# Reading mutations in a minibinder against ATP synthase epsilon chain 2

Target, ATP synthase epsilon chain 2 from *Paraburkholderia xenovorans*: MSPTLRLTISTPASLLVNAQAIVALRAEDGSGSFGILPGHADFLTVLTPCVLRWRGTENIRRFCAVEEGVLRVSEGHSVTIACRSGMLGDSLAALEAQIETARARTLDTARNARVEQTRLHAQAVRQLLRYLRPSRGDA

Starting minibinder, 87 residues: MTRLEQVREVFMRLFGSDPYLRERLREIAEIKEKIRREKDPKRKAELREEKRERVIFVEKVLNLADDLFGKGLFDEYWERLRELDED

Here is the predicted structure of the unmutated complex.
């Protein structure tokens, strides 16, 4: 049996991809494009706006534009992506064009997120303040 | 900033605030009530699938929260989700 990943892409209103068996995934974070294959180490990262690309076991290429999200690899095979919005599509070029707009919005949103920190729940605020406190290397 | 610190920060901004999580749970409660009132079996099945997709999203978010911050801190949301996931 060939090893596969199980890919889930979840948004608040829709399960875009439901634990689908795939052979490889390409994604993008702040460090650039990266790939995930079966057997991948545990991994957790923030996706920047990007077009996710994968192949199913039937060797069909599939694409999904996502704005911001969190990607987690666990147990050597499970890949879960949670994002606020995403769009499946057939054309890499069309989805890439859509992503350019989202990249601009994401930059503006990231700049404003720190202003809103004081409104968070008391437990989350304490945790957020601990890990969002600038270290000398963060600026 | 470490990768873990970056993920925590983005997680809290995107998913981890109390207003955000309460609204996601309120949406599930709304669909649960619609299912209770619906008479058409086909429409009822559609509503169950809509609810299932929203439950899965909250489950994934809360699993991430536990991984990032430790179990316990989001337990009130887990408890509410479990109550709503019951048919």
């Amino acid at each position: 049996m060939s090893p596969t990943l199980r890919l889930t892409i979840s948004t608040p209103a829709s399960l875009l991809v439901n634990a689908q068996a795939i052979v490889a995934l390409r994604a993008e974070d702040g460090s650039g494009s990266f790939g995930i294959l079966p057997g991948h180490a545990d991994f957790l990262t923030v996706l920047t706006p990007c077009v996710l690309r994968w192949r199913g076991t039937e060797n069909i290429r599939r694409f999904c534009a996502v704005e911001e999200g969190v990607l987690r690899v666990s147990e050597g095979h499970s890949v879960t992506i949670a994002c606020r919005s995403g769009m499946l599509g057939d054309s890499l070029a069309a989805l890439e064009a859509q992503i350019e707009t989202a990249r601009a919005r994401t930059l503006d949103t990231a700049r404003n997120a720190r202003v809103e920190q004081t409104r968070l729940h008391a437990q989350a605020v304490r945790q957020l303040l601990r890990y969002l406190r600038p270290s000398r290397g963060d600026a | 900033m470490t990768r873990l610190e970056q993920v925590r920060e983005v997680f809290m901004r995107l998913f981890g605030s109390d207003p955000y999580l309460r609204e996601r749970l309120r949406e599930i409660a709304e669909i649960k009530e619609k299912i209770r009132r619906e008479k058409d079996p086909k429409r009822k099945a559609e509503l169950r699938e809509e609810k299932r997709e929203r439950v899965i999203f909250v489950e994934k978010v809360l699993n991430l929260a536990d991984d990032l911050f430790g179990k316990g801190l989001f337990d009130e949301y887990w408890e509410r989700l479990r109550e709503l996931d019951e048919d």

The site lay mostly on the target's β-strands, where nonpolar L44, V46, V70 and A82 were accompanied by charged E68, R72 and R84. Binder helix 1 faced target F43–V46, E68 and A82–R84, while helix 3 faced target S10–L15, L44, V70, R72 and T80.

All structures and binding outcomes here were computed, and none was checked by experiment. Each candidate added mutations to the parent sequence, meaning the best binder up to that point.

## Helices 1 and 3 and the surfaces they faced

The first candidate combined V7→F and R54→W, which I read as a large predicted loss for binding. In the parent, V7 on helix 1 had rested against target L44, T45 and V46, and R54 on helix 3 against target A13. The candidate could not be placed reliably. Either aromatic ring may have been too bulky, but their effects could not be separated.

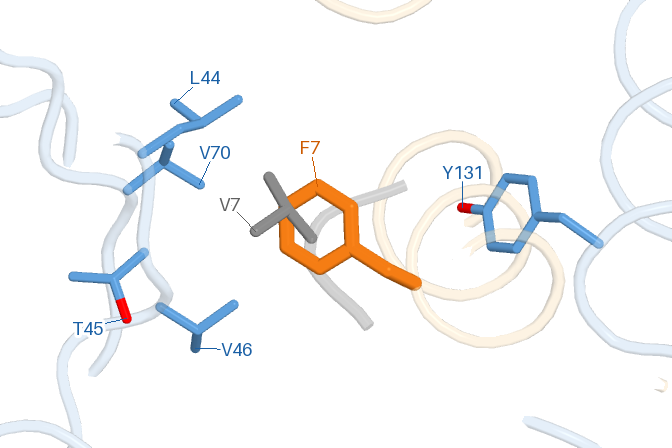
V7→F laid onto the parent's pose near target L44, T45 and V46, with the old side chain gray, the new one orange and target residues blue. Only one of the repeated predictions is pictured each time, with dashes for its possible hydrogen bonds; only those that persist from model to model count as bonds in the text.

Against the parent sequence, L68→W with L73→S was predicted to give a much poorer binder. Binder L68 had met target L44, and L73 on helix 4 had grazed target Q127. No dependable complex emerged, so contacts could not explain the loss.

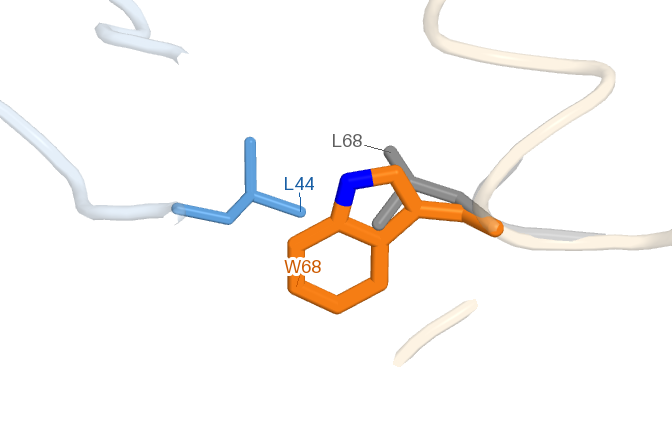
L68→W laid onto the parent's pose beside target L44.

Our calculations indicated that M1→R with M12→W strongly favored complex formation. The binder's terminal methionine had lacked a stable partner, whereas R1 brushed target Q117. On helix 1, W12 kept methionine's contact with target A124 and extended its broad ring to Q127. The binder also shifted, bringing its V7 onto target V70 and breaking the salt bridge from its R3 to target D29. Either mutation might have driven the gain, and both entered the parent sequence.

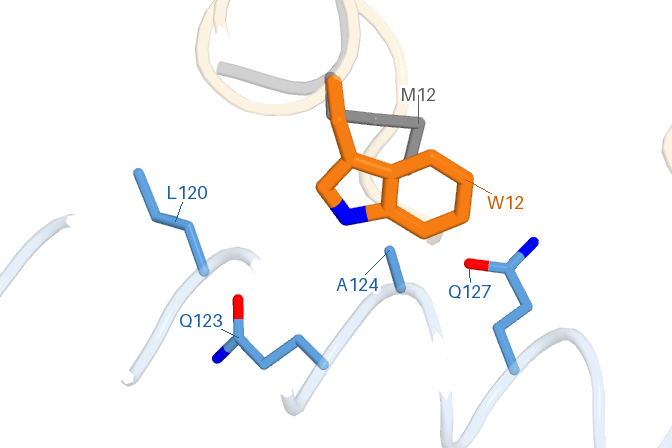
M12→W near target A124 and Q127, with the old binder laid onto the new pose.

The reversion W12→M, together with K60→V, likely made the modelled binder tighter. M12 gave up target Q127 but kept A124. On helix 3, K60 had lain against target T8 and L15 and hydrogen-bonded to N18; V60 met target T80 instead as the pose moved again. A compact nonpolar side chain may have suited that strand surface, and tryptophan at 12 appeared dispensable in its company. The new parent carried R1 and V60.

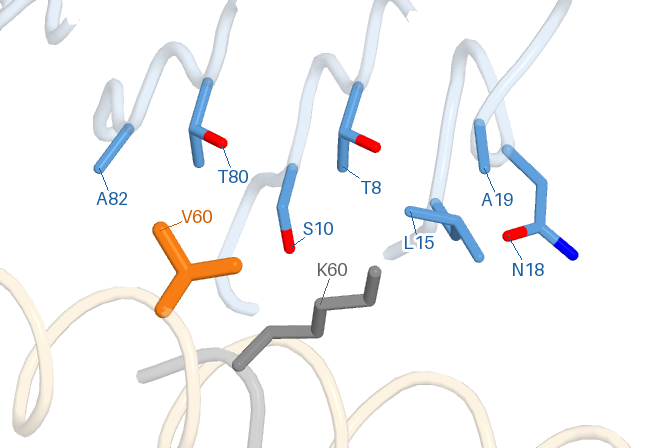
K60→V among target T8, L15, N18, T80 and A82.

## Around target F43, L44 and E68

As I saw it, R3→I with L68→W was a large loss for predicted binding. On helix 1, I3 lost arginine's contact with target F43, while W68 leaned more fully on target L44 than leucine had. The salt bridge from binder R13 to target E68 also disappeared. Both candidates containing W68 had now fared badly, casting suspicion on its bulk without isolating it.

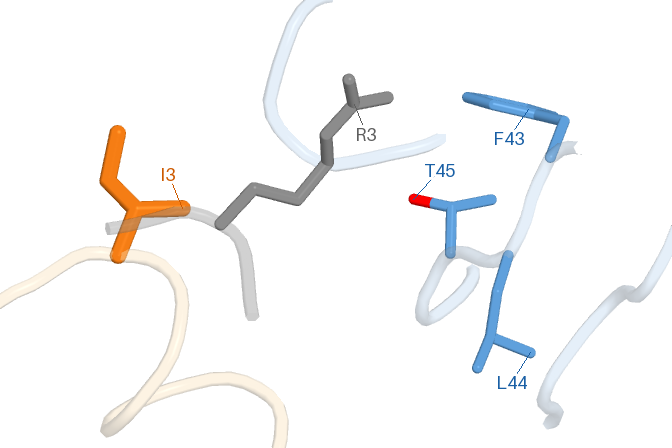
R3→I beside target F43, L44 and T45.

Compared with the parent, L14→R with F74→Y was predicted to leave binding about unchanged. On helix 1, R14 preserved leucine's contact with target E68 and its backbone hydrogen bond to R84, adding a hydrogen bond to the target's G69 backbone. Binder position 74 stayed unengaged, and binder R13 lost its salt bridge. Gains and losses may have cancelled, and the parent was retained.

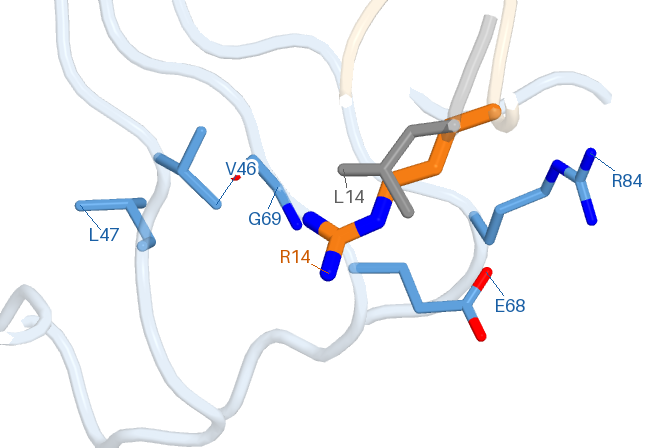
L14→R near target E68, G69 and R84.

By our calculations, R13→D with L68→Q was roughly neutral toward complex formation. Reversing the charge at binder position 13 removed the salt bridge to target E68 and left a glancing contact with R84. Binder Q68 settled against target L44, and binder L14 and F15 gained packing on target R84. The bridge seemed replaceable, but neither mutation was kept.

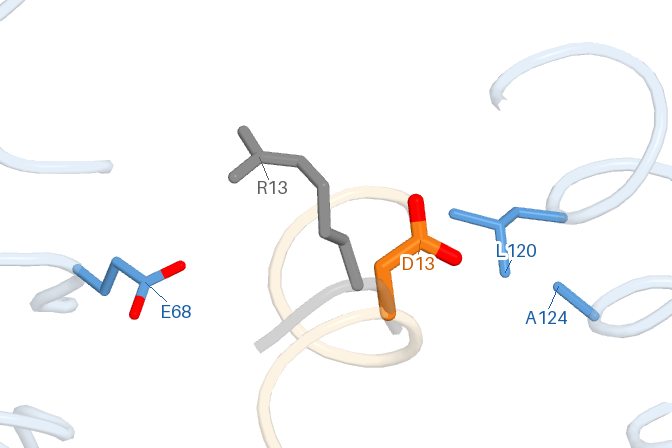
R13→D with target E68, L120 and A124.

## The outer contacts and the patch at target A82–R84

R54→A with E76→D likely made the binder far looser in the model. Alanine removed binder R54's light contacts with target P12 and A13, while D76 on helix 4 reached target P134, where glutamate had held no partner. These contacts did not explain so large a loss. Aspartate's weaker preference for helices could have contributed.

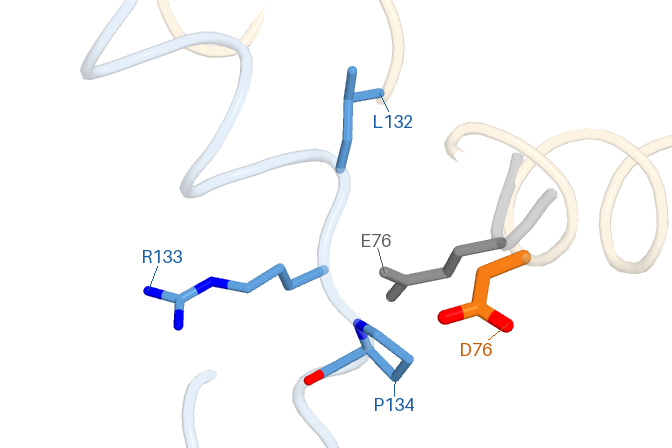
E76→D near target L132, R133 and P134, with the old binder laid onto the new pose.

I took R3→K with F15→K to be a severe predicted loss for binding. On helix 1, R3 had contacted target F43, and F15 had covered target A82 and C83. The candidate had no trustworthy placement. Burying a charged lysine where a nonpolar ring had sat was a plausible cause, although the milder change at position 3 could not be excluded.

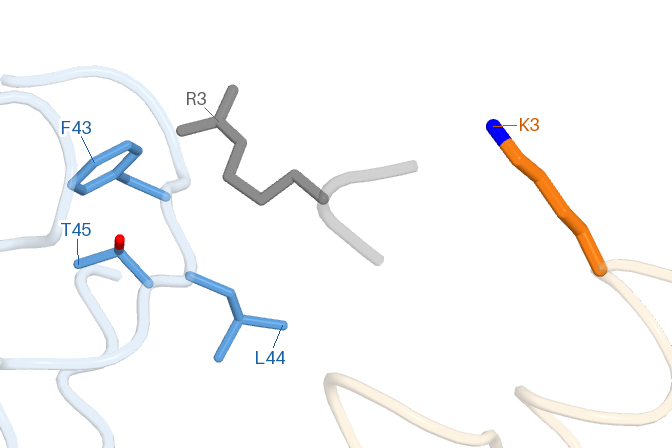
R3→K laid onto the parent's pose beside target F43, L44 and T45.

Relative to the parent sequence, L14→G with L73→R was expected to leave a far poorer binder. G14 lost both the packing on target E68 and the backbone hydrogen bond to R84. In this parent, L73 on helix 4 lay against target L128, Y131 and L132, a hydrophobic patch that arginine abandoned. Lost packing at either site, or glycine's tendency to loosen helices, could have been responsible.

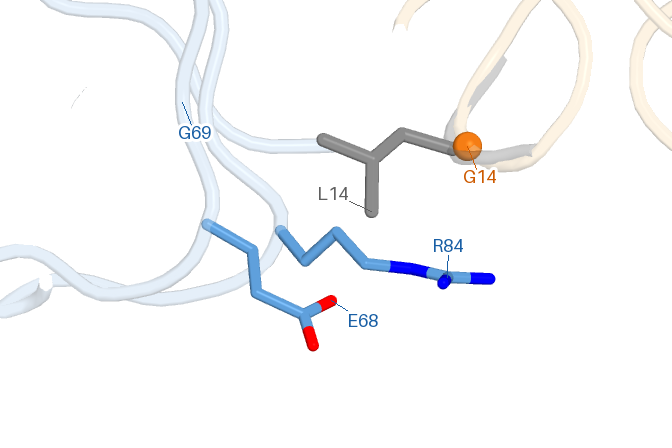
L14→G beside target E68, G69 and R84.

The calculations indicated that F15→A with F74→H disfavored complex formation. Alanine no longer reached target A82 and C83. Binder H74 gained packing and a hydrogen bond with target Y131, which apparently did not make up for the missing ring at position 15.

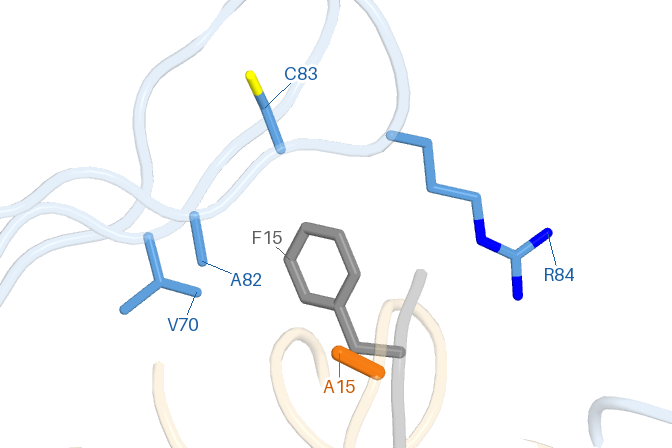
F15→A facing target V70, A82, C83 and R84.

E9→S with L14→V likely gave a much looser binder, according to the prediction. On helix 1, the short serine lost glutamate's contact with target H121. V14 kept the backbone hydrogen bond to target R84 but packed on that residue in place of E68. Like glycine, β-branched valine suits helices less well than leucine, which offered one possible explanation.

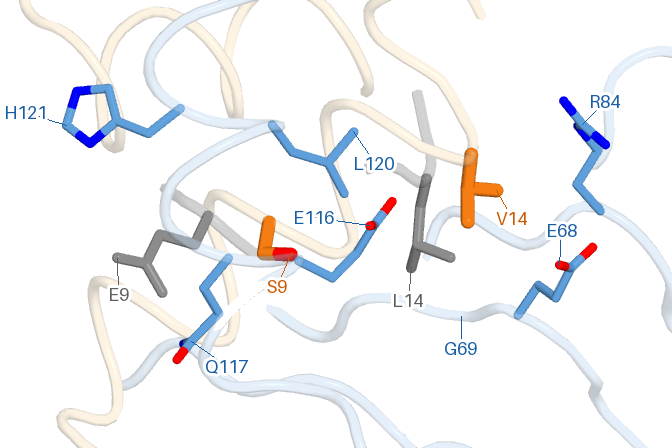
L14→V and E9→S with target E68, R84 and H121.

## Target S10–L15 and the nonpolar strand surface

To my eye, E53→S with F69→Q was a loss for computed binding. Both sat on helix 3. S53 kept the hydrogen bond to the backbone of target L15 but lost glutamate's packing against it, and Q69 lost phenylalanine's contact with target L128. Preserving a hydrogen bond seemed insufficient when packing was stripped away.

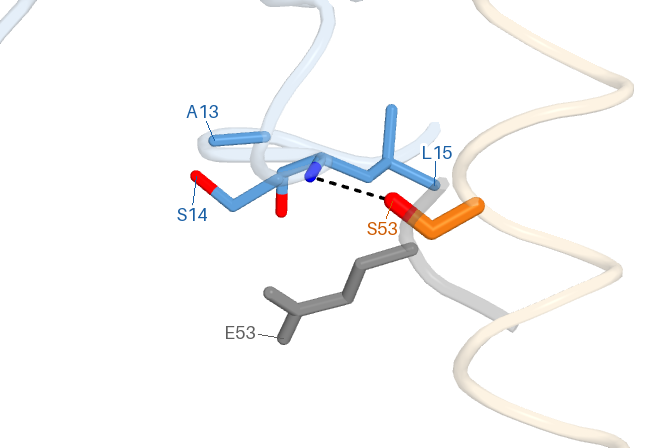
E53→S beside target A13, S14 and L15.

Set against the parent, Q6→Y with M12→N was predicted to leave affinity much the same. On helix 1, tyrosine turned a faint contact with target V46 into fuller packing, while the shorter, polar N12 only skimmed target A124. These effects may have offset each other, and the parent stayed in place.

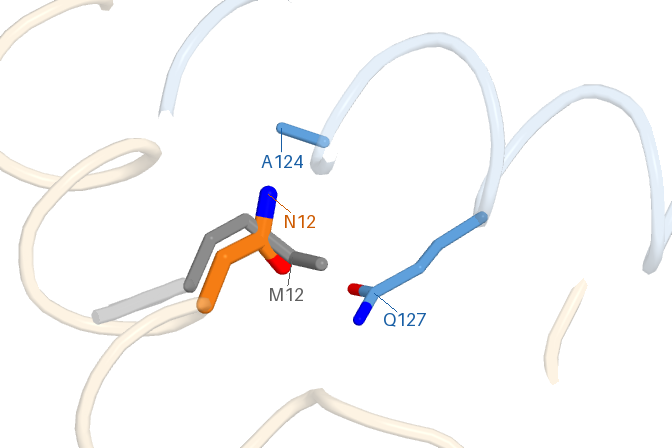
M12→N near target A124 and Q127.

Our calculations found L14→F with F57→L about neutral toward complex formation. F14 lay against target E68 and R84, without the earlier backbone hydrogen bond. On helix 3, F57 had covered target S10, T11 and P12, whereas leucine met S14. Both positions remained hydrophobic and engaged, perhaps explaining the tolerance, but neither mutation was carried forward.

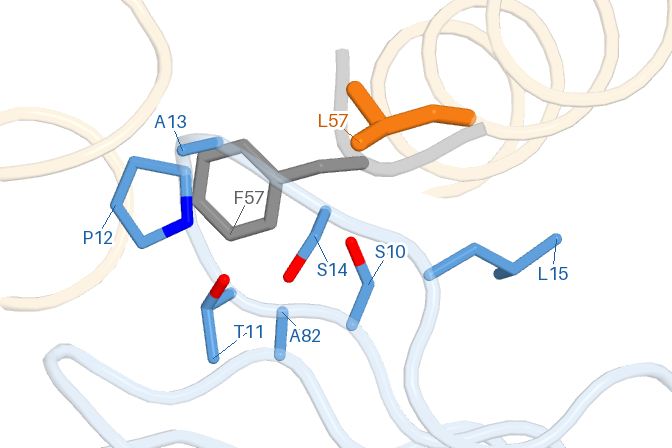
F57→L near target S10, T11, P12 and S14.

Q6→Y with L64→M likely made the modelled binder tighter than its parent. Y6 again rested on target V46. On helix 3, L64 had touched target V70 and R72; flexible, unbranched methionine kept these and also reached L44, L71, I81 and A82. Binder F15 additionally engaged target V70 and R84. Since Y6 had appeared in a neutral pair, M64 was the more plausible contributor, though it was never tested alone. Both joined the parent sequence.

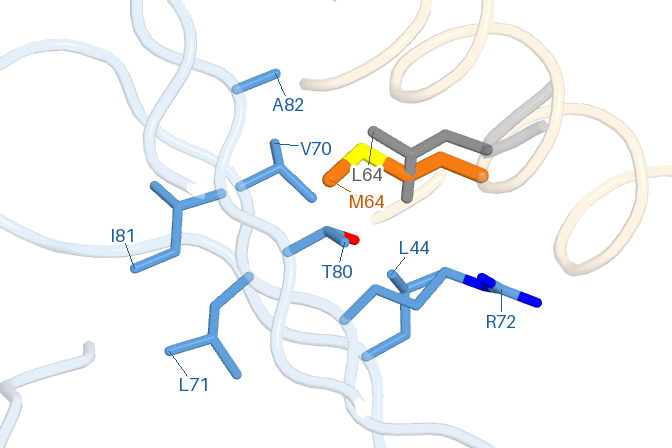
L64→M among target L44, V70, L71, R72, I81 and A82.

I read F15→M with F57→L as a large predicted loss for binding. F15 had spanned target V70, A82, C83 and R84, whereas M15 met T11, P12 and A82 in a shifted pose. L57 again moved to target S14, and binder L14 lost its hold on target E68 and R84. The earlier tolerance of L57 pointed toward position 15, although removing both rings together may have mattered.

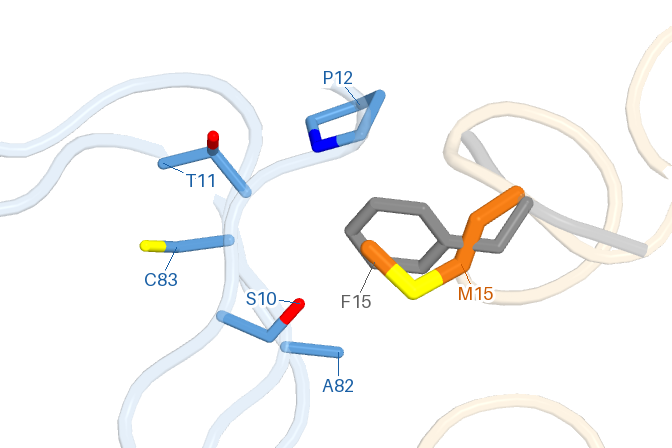
F15→M near target T11, P12, A82 and C83, with the old binder laid onto the new pose.

## The whole interface

The best design carried M1→R, Q6→Y, K60→V and L64→M, and was predicted to bind far better than the start, with a confidently modelled interface.

Final sequence: RTRLEYVREVFMRLFGSDPYLRERLREIAEIKEKIRREKDPKRKAELREEKRERVIFVEVVLNMADDLFGKGLFDEYWERLRELDED

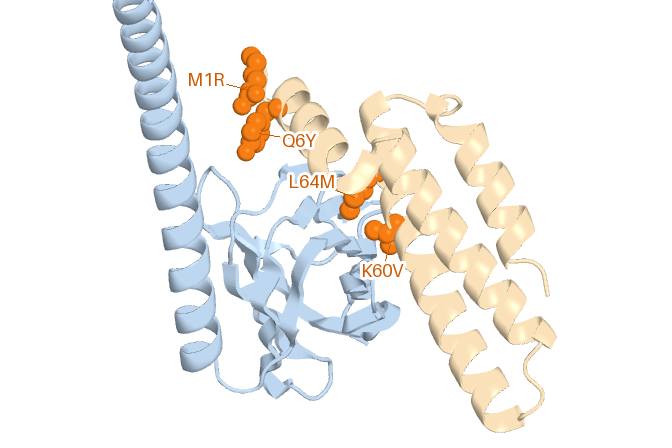
The final complex, with the target pale blue, the binder pale orange and side chains that differ from the start as orange spheres.

The predictions favored broad nonpolar coverage of the target's strands. On binder helix 1, this meant Y6, V7 and V10 around target V46, and an aromatic F15 over target V70 and A82–R84. Binder position 14 accepted leucine, arginine or phenylalanine, all long enough to reach target E68. On helix 3, the favored design placed compact V60 on target T80 and A82, flexible M64 across the patch around target V70, and hydrophobic F57 on target S10–P12. Polar contacts completed the interface: binder R3 with target L44 and T45, binder E53 with target L15, and binder D67 with target R72.

Because mutations came in pairs, the warnings remained inferences. The predictions most consistently disfavored replacing binder F15. They also argued against glycine or valine at 14, tryptophan at 68, polar residues at 69 or 73, and the tested replacements of R3 and R54.